A phenylalanine on a helix of the target, a DUF2513 domain-containing protein from Campylobacter, offers a hydrophobic surface amid alanine, threonine, glutamine and lysine side chains. The binder is a nanobody, with residues numbered sequentially along each chain. All structures and effects described here are model predictions, plausible but untested by experiment.

Target sequence: MKNIELFDYYAGIIFSELIDEFPLPKDIKAADIVKNDIHIDEVNKHVAIVYYTCLWLKENGFVNLDNSFSSQKMVSNVTLTAKGLEILKQTPQSIDGKSLGDNLKAAVQTGKDEFIKQAVNKIFSLSLNLIS

Starting nanobody: EVQLVESGGGLVQAGGSLRLSCAASGFTFSSYNMGWYRQAPGKQRVVVASILTDGTTLYPDSVKGRFTISRDNAKNTVYLQMNSLKPEDTAVYYCAKLGGYKNRGDDHWGQGTQVTVSS

Structure prediction before any mutation:
Amino acid sequence: MKNIELFDYYAGIIFSELIDEFPLPKDIKAADIVKNDIHIDEVNKHVAIVYYTCLWLKENGFVNLDNSFSSQKMVSNVTLTAKGLEILKQTPQSIDGKSLGDNLKAAVQTGKDEFIKQAVNKIFSLSLNLIS
Amino acid sequence: EVQLVESGGGLVQAGGSLRLSCAASGFTFSSYNMGWYRQAPGKQRVVVASILTDGTTLYPDSVKGRFTISRDNAKNTVYLQMNSLKPEDTAVYYCAKLGGYKNRGDDHWGQGTQVTVSS
Repeated sequence: MKNIELFDYYAGIIFSELIDEFPLPKDIKAADIVKNDIHIDEVNKHVAIVYYTCLWLKENGFVNLDNSFSSQKMVSNVTLTAKGLEILKQTPQSIDGKSLGDNLKAAVQTGKDEFIKQAVNKIFSLSLNLIS
Repeated sequence: EVQLVESGGGLVQAGGSLRLSCAASGFTFSSYNMGWYRQAPGKQRVVVASILTDGTTLYPDSVKGRFTISRDNAKNTVYLQMNSLKPEDTAVYYCAKLGGYKNRGDDHWGQGTQVTVSS
């Protein structure tokens, strides 16, 4: 799986967990997020992608976090920003009036990469349209 | 033993409809999310519909509006209504018991049923 597809997948998992906790902050350890069905030789790549996905989401205004711990691949006290929450509350007609957040949570419950990536693509597509 | 038996496949002309059925046994059917997958020749098996225990349904954009998944917990049966079929829908269709996010490798599926859409 290409890095951008892993980013989409793991961004979706992170958003789903933060929605459930909002407004409470959550520590994210990359090893706890990583898929349980990957080859052992790929684990370090997946751990790194989760960690840098958290940092990317902070830098681009989707989440806040307090500290990042590069050696443990962990970030502390992650929460959705107002921008992140606003996007996840949007209810586009392409998903029958469900919020993007609810659609993502349902996709995560299926465990299917295709649904999770589809849900995340809708989130980022709408976010790009709102940047200006 | 978990058993999933698909039926209702066949040959159909483009624009036509088929309804697939999946008889489930060996587990508490109402407690598990269910799905339909397909595998075209030389391609990976991909999901085309899922239904959660609360009745929530999900579809990839390629089939949304044409395919409808449903379940009957009293009959331990999952259905896939396929309308406006296209040659691209030609595949073996599998019913699946889903393991979910934390148990992704725990999916179980049946033997499959062939759907062939001719132009």

Initially, binder Val47, Ser50, Leu58 and Pro60 surround that phenylalanine, Phe115. CDR1 and CDR2 meet the target helix carrying Ala106, Gln109 and Thr110, while CDR3 forms salt bridges with target Asp37 and Lys112. Each round mutates the working design, the best found so far.

## Round 1: Positions 52 and 101

Leu52Val/Tyr101Arg increases predicted affinity and becomes the working design. In CDR2, the smaller valine keeps contact with target Ala106 but releases Gln109. In CDR3, arginine lies against target Ile13 as tyrosine did, gives up Val108, and turns a hydrogen bond to Glu17 into a salt bridge. Charge pairing may help, but the two contributions cannot be separated.

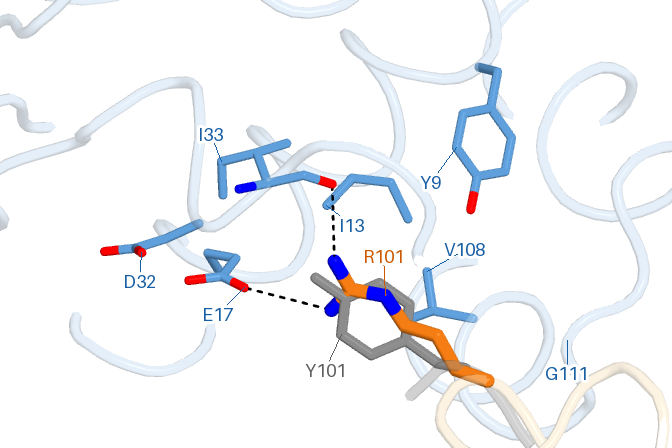
Tyr101Arg, with the old side chain in gray, the new in orange, and target residues including Ile13, Glu17 and Val108 in blue. Here and below, any dashes link polar atoms that lie close in one sampled model; the text counts only contacts that most of the models share.

## Round 2: Position 33

Asn33Gly is predicted to be neutral and is not kept. This CDR1 position loses its hydrogen bond to the backbone of target Gln109, but binder Val52 and Thr53 now engage that glutamine, perhaps compensating.

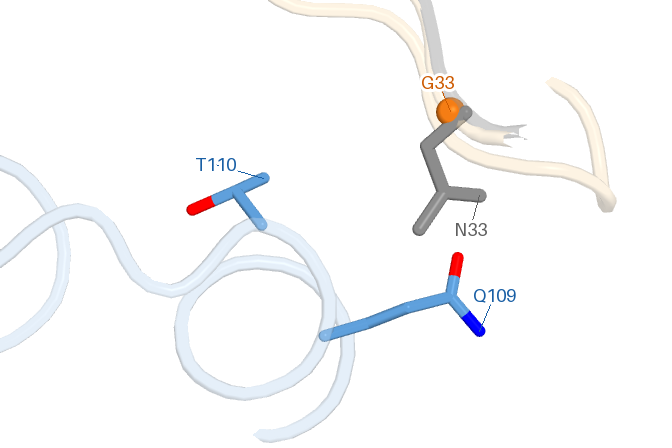
Asn33Gly beside target Gln109 and Thr110.

## Round 3: Position 101

With Arg101Ser, predicted affinity decreases, so arginine stays. Serine only grazes target Val108 and Gln109, forfeiting both the packing against Ile13 and the salt bridge to Glu17. It is probably too short to reach them.

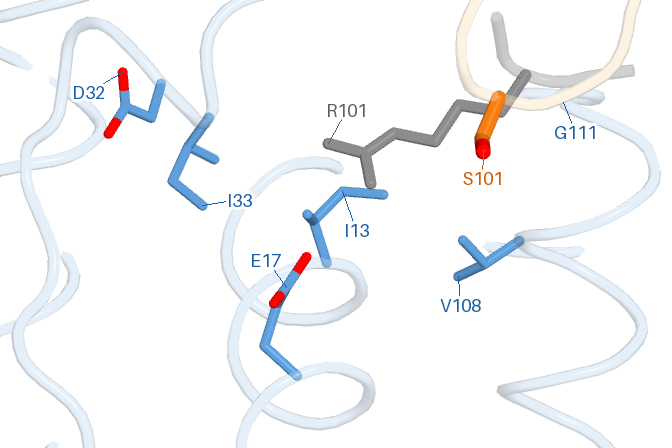
Arg101Ser near target Ile13, Glu17 and Val108.

## Round 4: Positions 50, 59, 100 and 102

Ser50Tyr/Tyr59Gly/Gly100Leu/Lys102Ser ranks far worse and is discarded. The binder can no longer be placed reliably, leaving no new contacts to interpret. Previously, Ser50 sat against target Phe115, and the backbones of binder Tyr59 and Lys102 bonded to target Gln118 and Asn36. Crowding by the new tyrosine is conceivable, as is altered loop shape from adding or removing glycine.

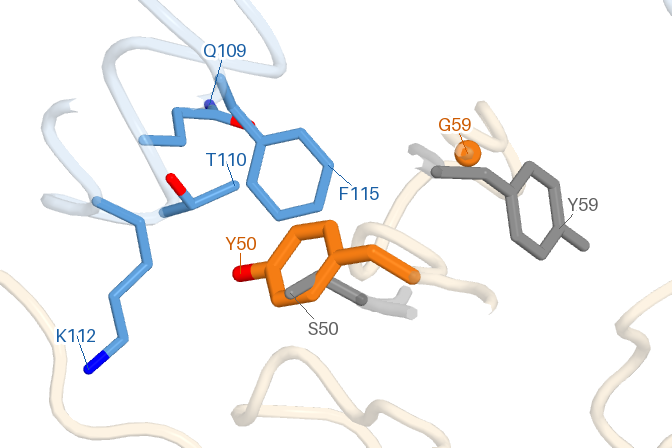
Ser50Tyr/Tyr59Gly with target Thr110, Lys112 and Phe115.

## Round 5: Position 33

Asn33Ser leaves predicted affinity about the same, and the working design stands. Serine loses the hydrogen bond to target Gln109, while binder Thr53 gains one and binder Asp54 pairs with target Lys98. As with glycine, neighbors appear to make up the loss.

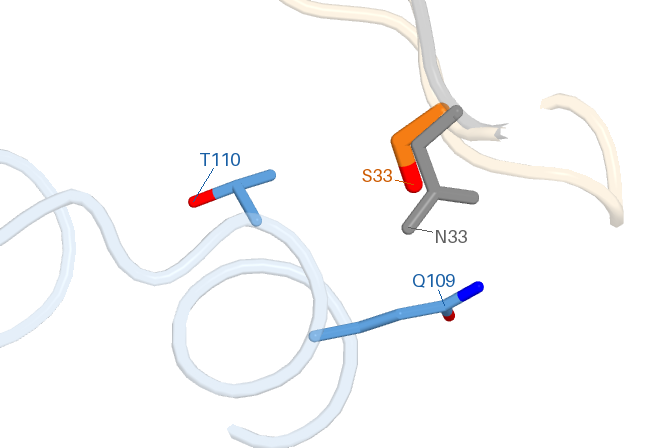
Asn33Ser beside target Gln109 and Thr110.

## Round 6: Positions 50 and 52

The predicted effect of Ser50Arg/Val52Lys is strongly negative, and the pair is rejected. Small residues that touched target Phe115 and Ala106 become long cations, and no dependable binding arrangement emerges. Burying charge against this largely nonpolar patch is probably costly.

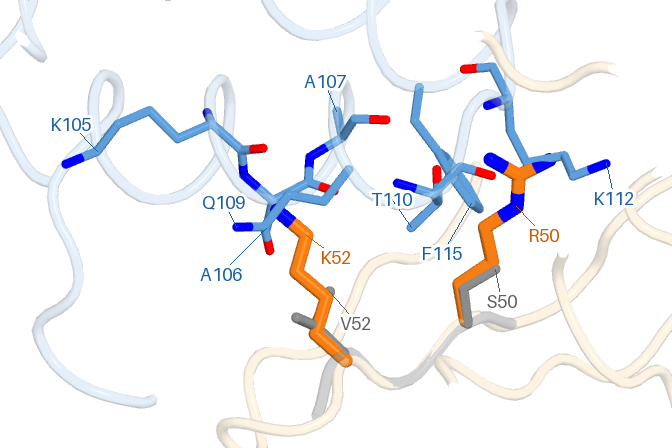
Ser50Arg/Val52Lys laid onto the earlier design's pose, near target Ala106, Lys112 and Phe115.

## Round 7: Position 52

Val52Lys alone is predicted to be highly deleterious, so valine remains. The binder's placement is again uncertain, showing that lysine suffices for a large penalty. Target Ala106, against which valine rests, offers nothing to offset a charge, a likely reason for the result.

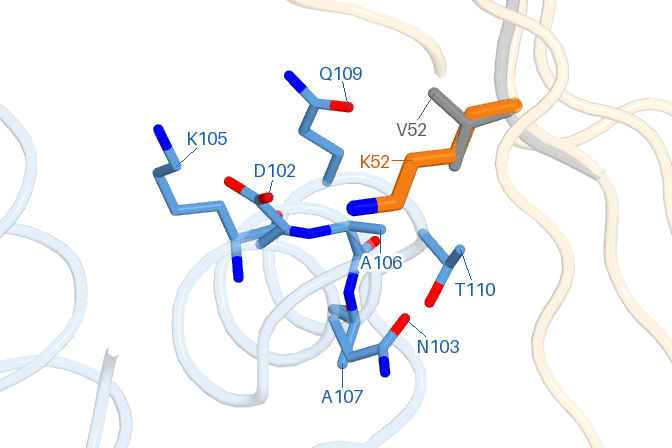
Val52Lys laid onto the earlier design's pose, near target Lys105, Ala106 and Gln109.

## Round 8: Positions 52 and 104

Val52Leu/Arg104Gln ranks about level with the working design and is not adopted. Leucine extends the packing from target Ala106 to Gln109 and Thr110. Glutamine gives up salt bridges to target Asp37 and Asp113, but hydrogen-bonds to the latter and removes a positive charge near target Lys35. These changes may cancel, or each may matter little.

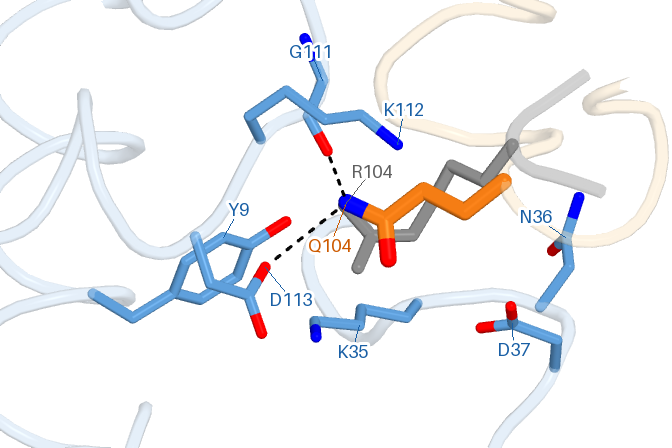
Arg104Gln among target Lys35, Asp37, Gly111 and Asp113.

## Round 9: Position 56

Predicted affinity is higher with Thr56Tyr, which is carried forward. Threonine in this CDR2 position touched target Lys98 and Ala106 and hydrogen-bonded to the lysine. Tyrosine still packs against both, spreads onto Asp102 and Asn103, and hydrogen-bonds to Asn103 instead. A broad ring with a polar tip seems well suited to this partly polar stretch of helix.

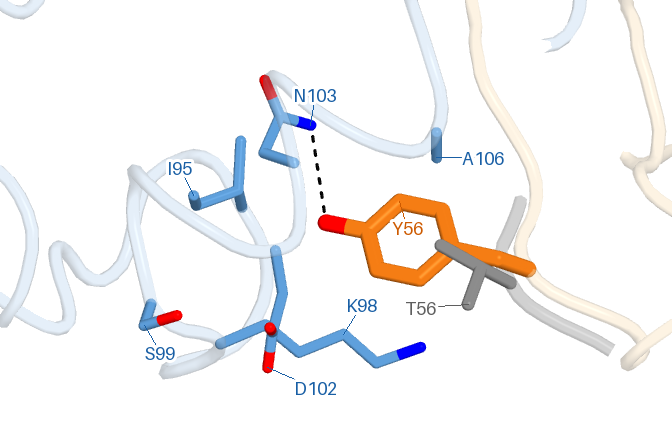
Thr56Tyr with target Lys98, Asp102, Asn103 and Ala106.

## Round 10: Positions 58 and 102

Leu58Ala/Lys102Ser sharply lowers predicted affinity and is dropped. The modelled complex is too uncertain to inspect. Leucine had spanned target Ala106, Ala107 and Phe115, whereas lysine bonded to target Asn36 through its backbone, which serine also has. Lost hydrophobic packing is thus the likelier cause, although Lys102Ser also appeared in round 4 and cannot be excluded.

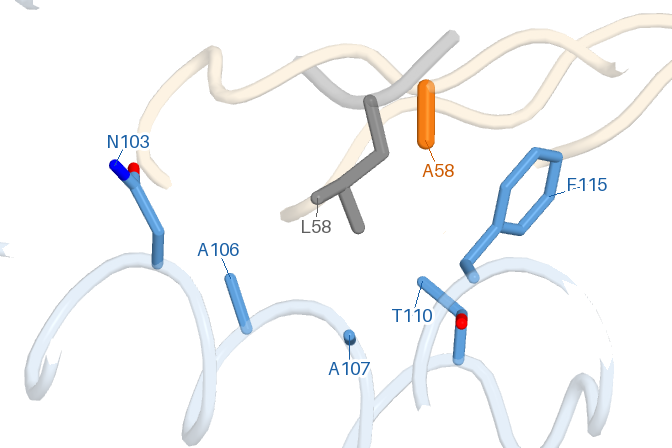
Leu58Ala facing target Ala106, Ala107 and Phe115.

## Round 11: Positions 33 and 107

Asn33Asp/Asp107Pro has a large negative predicted effect and is set aside. No trustworthy pose results. Binder Asn33 had bonded to the backbone of target Gln109, and binder Asp107 had formed a salt bridge with target Lys112. Proline removes that charge and may distort the base of CDR3, though either mutation could contribute.

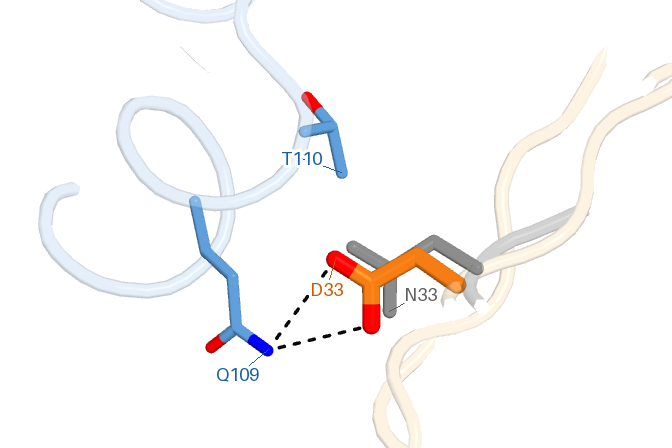
Asn33Asp beside target Gln109 and Thr110.

## Round 12: Position 52

Val52His ranks worse and is not retained. Valine, in the current model, touches target Ala106 and Gln109; histidine hydrogen-bonds to both and also reaches Thr110. However, binder Asn33 and Tyr56 lose their bonds to target Gln109 and Asn103. The polar ring seems to gain its contacts at its neighbors' expense.

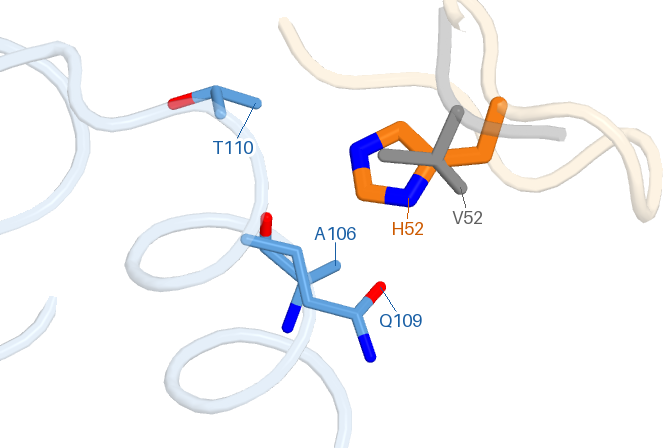
Val52His against target Ala106, Gln109 and Thr110.

## Round 13: Positions 33 and 104

For Asn33His/Arg104His, the predicted effect is neutral, leaving the working design unchanged. Binder His33 trades a hydrogen bond for packing on target Gln109. Binder His104 stays against target Lys35 but loses the salt bridges to Asp37 and Asp113. Together with round 8, this suggests that those bridges bring little net benefit.

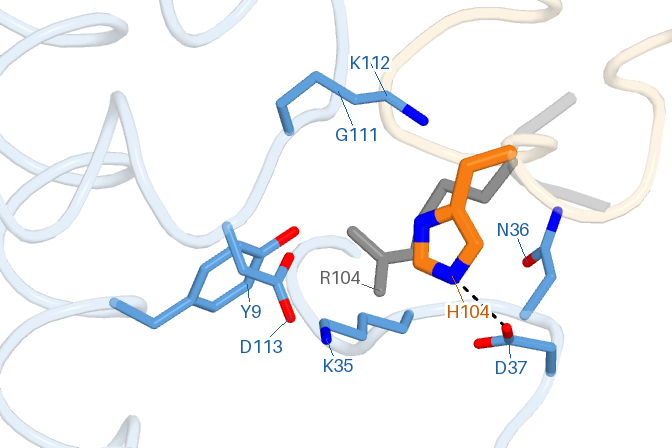
Arg104His among target Lys35, Asp37 and Asp113.

## Round 14: Positions 33 and 98

Asn33Asp/Leu98Ile is predicted to be beneficial, and both mutations join the working design. Aspartate packs against target Gln109 and bonds to its side chain rather than its backbone. Isoleucine in CDR3 settles against target Thr110 and Lys112, which leucine only brushed. Either could explain the gain, and the tolerance of aspartate here points to Asp107Pro as the likely liability in round 11.

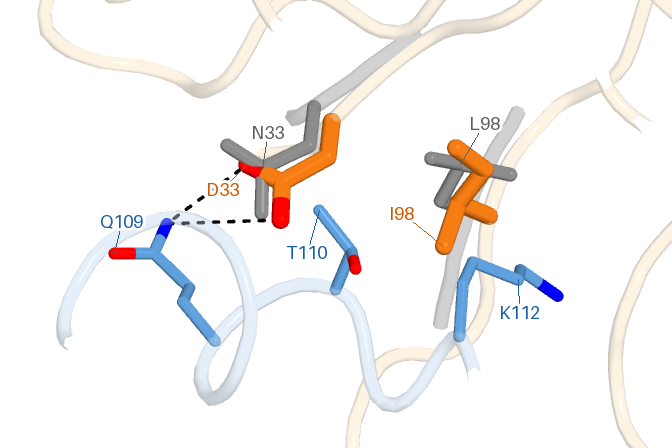
Asn33Asp/Leu98Ile with target Gln109, Thr110 and Lys112.

## Round 15: Positions 50, 102, 104 and 105

Predicted affinity increases with Ser50Leu/Lys102His/Arg104Pro/Gly105Gln, and all are kept. Leucine extends serine's contact with target Phe115 to Thr110 and Lys112. Histidine loses the backbone bond to target Asn36, proline rests on Asp37 without arginine's salt bridges, and glutamine, like glycine, hardly meets Asp37. Backbone bonds to target Gln118 also disappear. Fuller hydrophobic packing or a stiffer CDR3 may outweigh these losses, but no mutation is isolated.

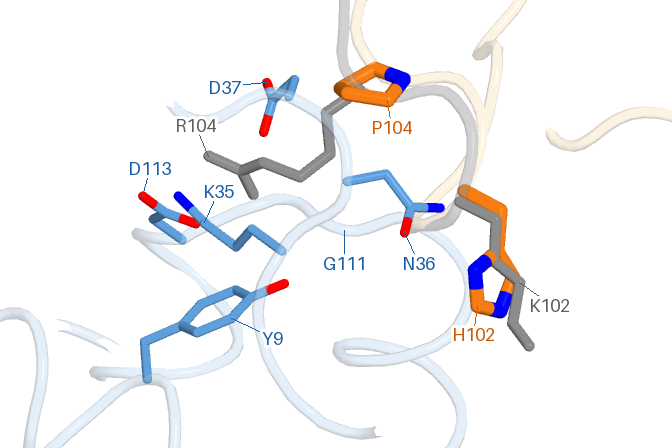
Lys102His/Arg104Pro near target Lys35, Asn36, Asp37 and Asp113.

## What the target favors

The design from round 15 is the best overall, ranking far better than the start, with a confidently predicted interface.

Final nanobody: EVQLVESGGGLVQAGGSLRLSCAASGFTFSSYDMGWYRQAPGKQRVVVALIVTDGYTLYPDSVKGRFTISRDNAKNTVYLQMNSLKPEDTAVYYCAKIGGRHNPQDDHWGQGTQVTVSS

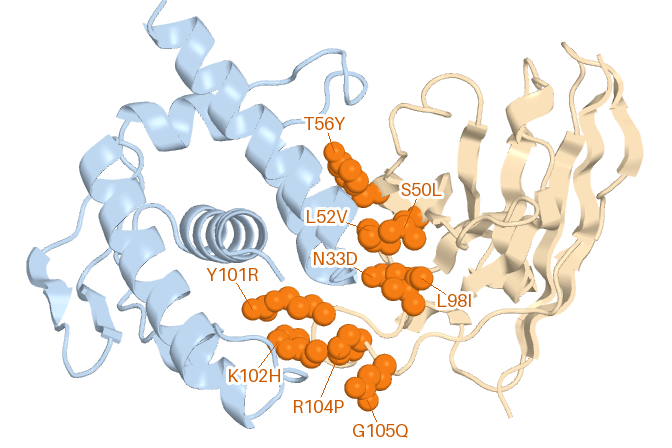
The final complex, with the target pale blue, the binder pale orange, and side chains that differ from the start as orange spheres.

The predictions favor aliphatic side chains at binder positions 50, 52, 58 and 98, covering target Ala106, Ala107, Thr110, Lys112 and Phe115. Around this core, they favor binder Tyr56 against target Asn103 and retain binder Asp107 opposite target Lys112. Binder position 101 prefers long arginine to short serine, perhaps for its reach to target Ile13, since the Glu17 salt bridge is absent from the final model.

Binder positions 33 and 104 accept varied side chains. The predictions disfavor lysine or histidine at 52 and, less certainly because other mutations accompany them, tyrosine at 50, alanine at 58 and proline at 107. Overall, they favor a snug, uncharged fit at the center over additional salt bridges at the edge.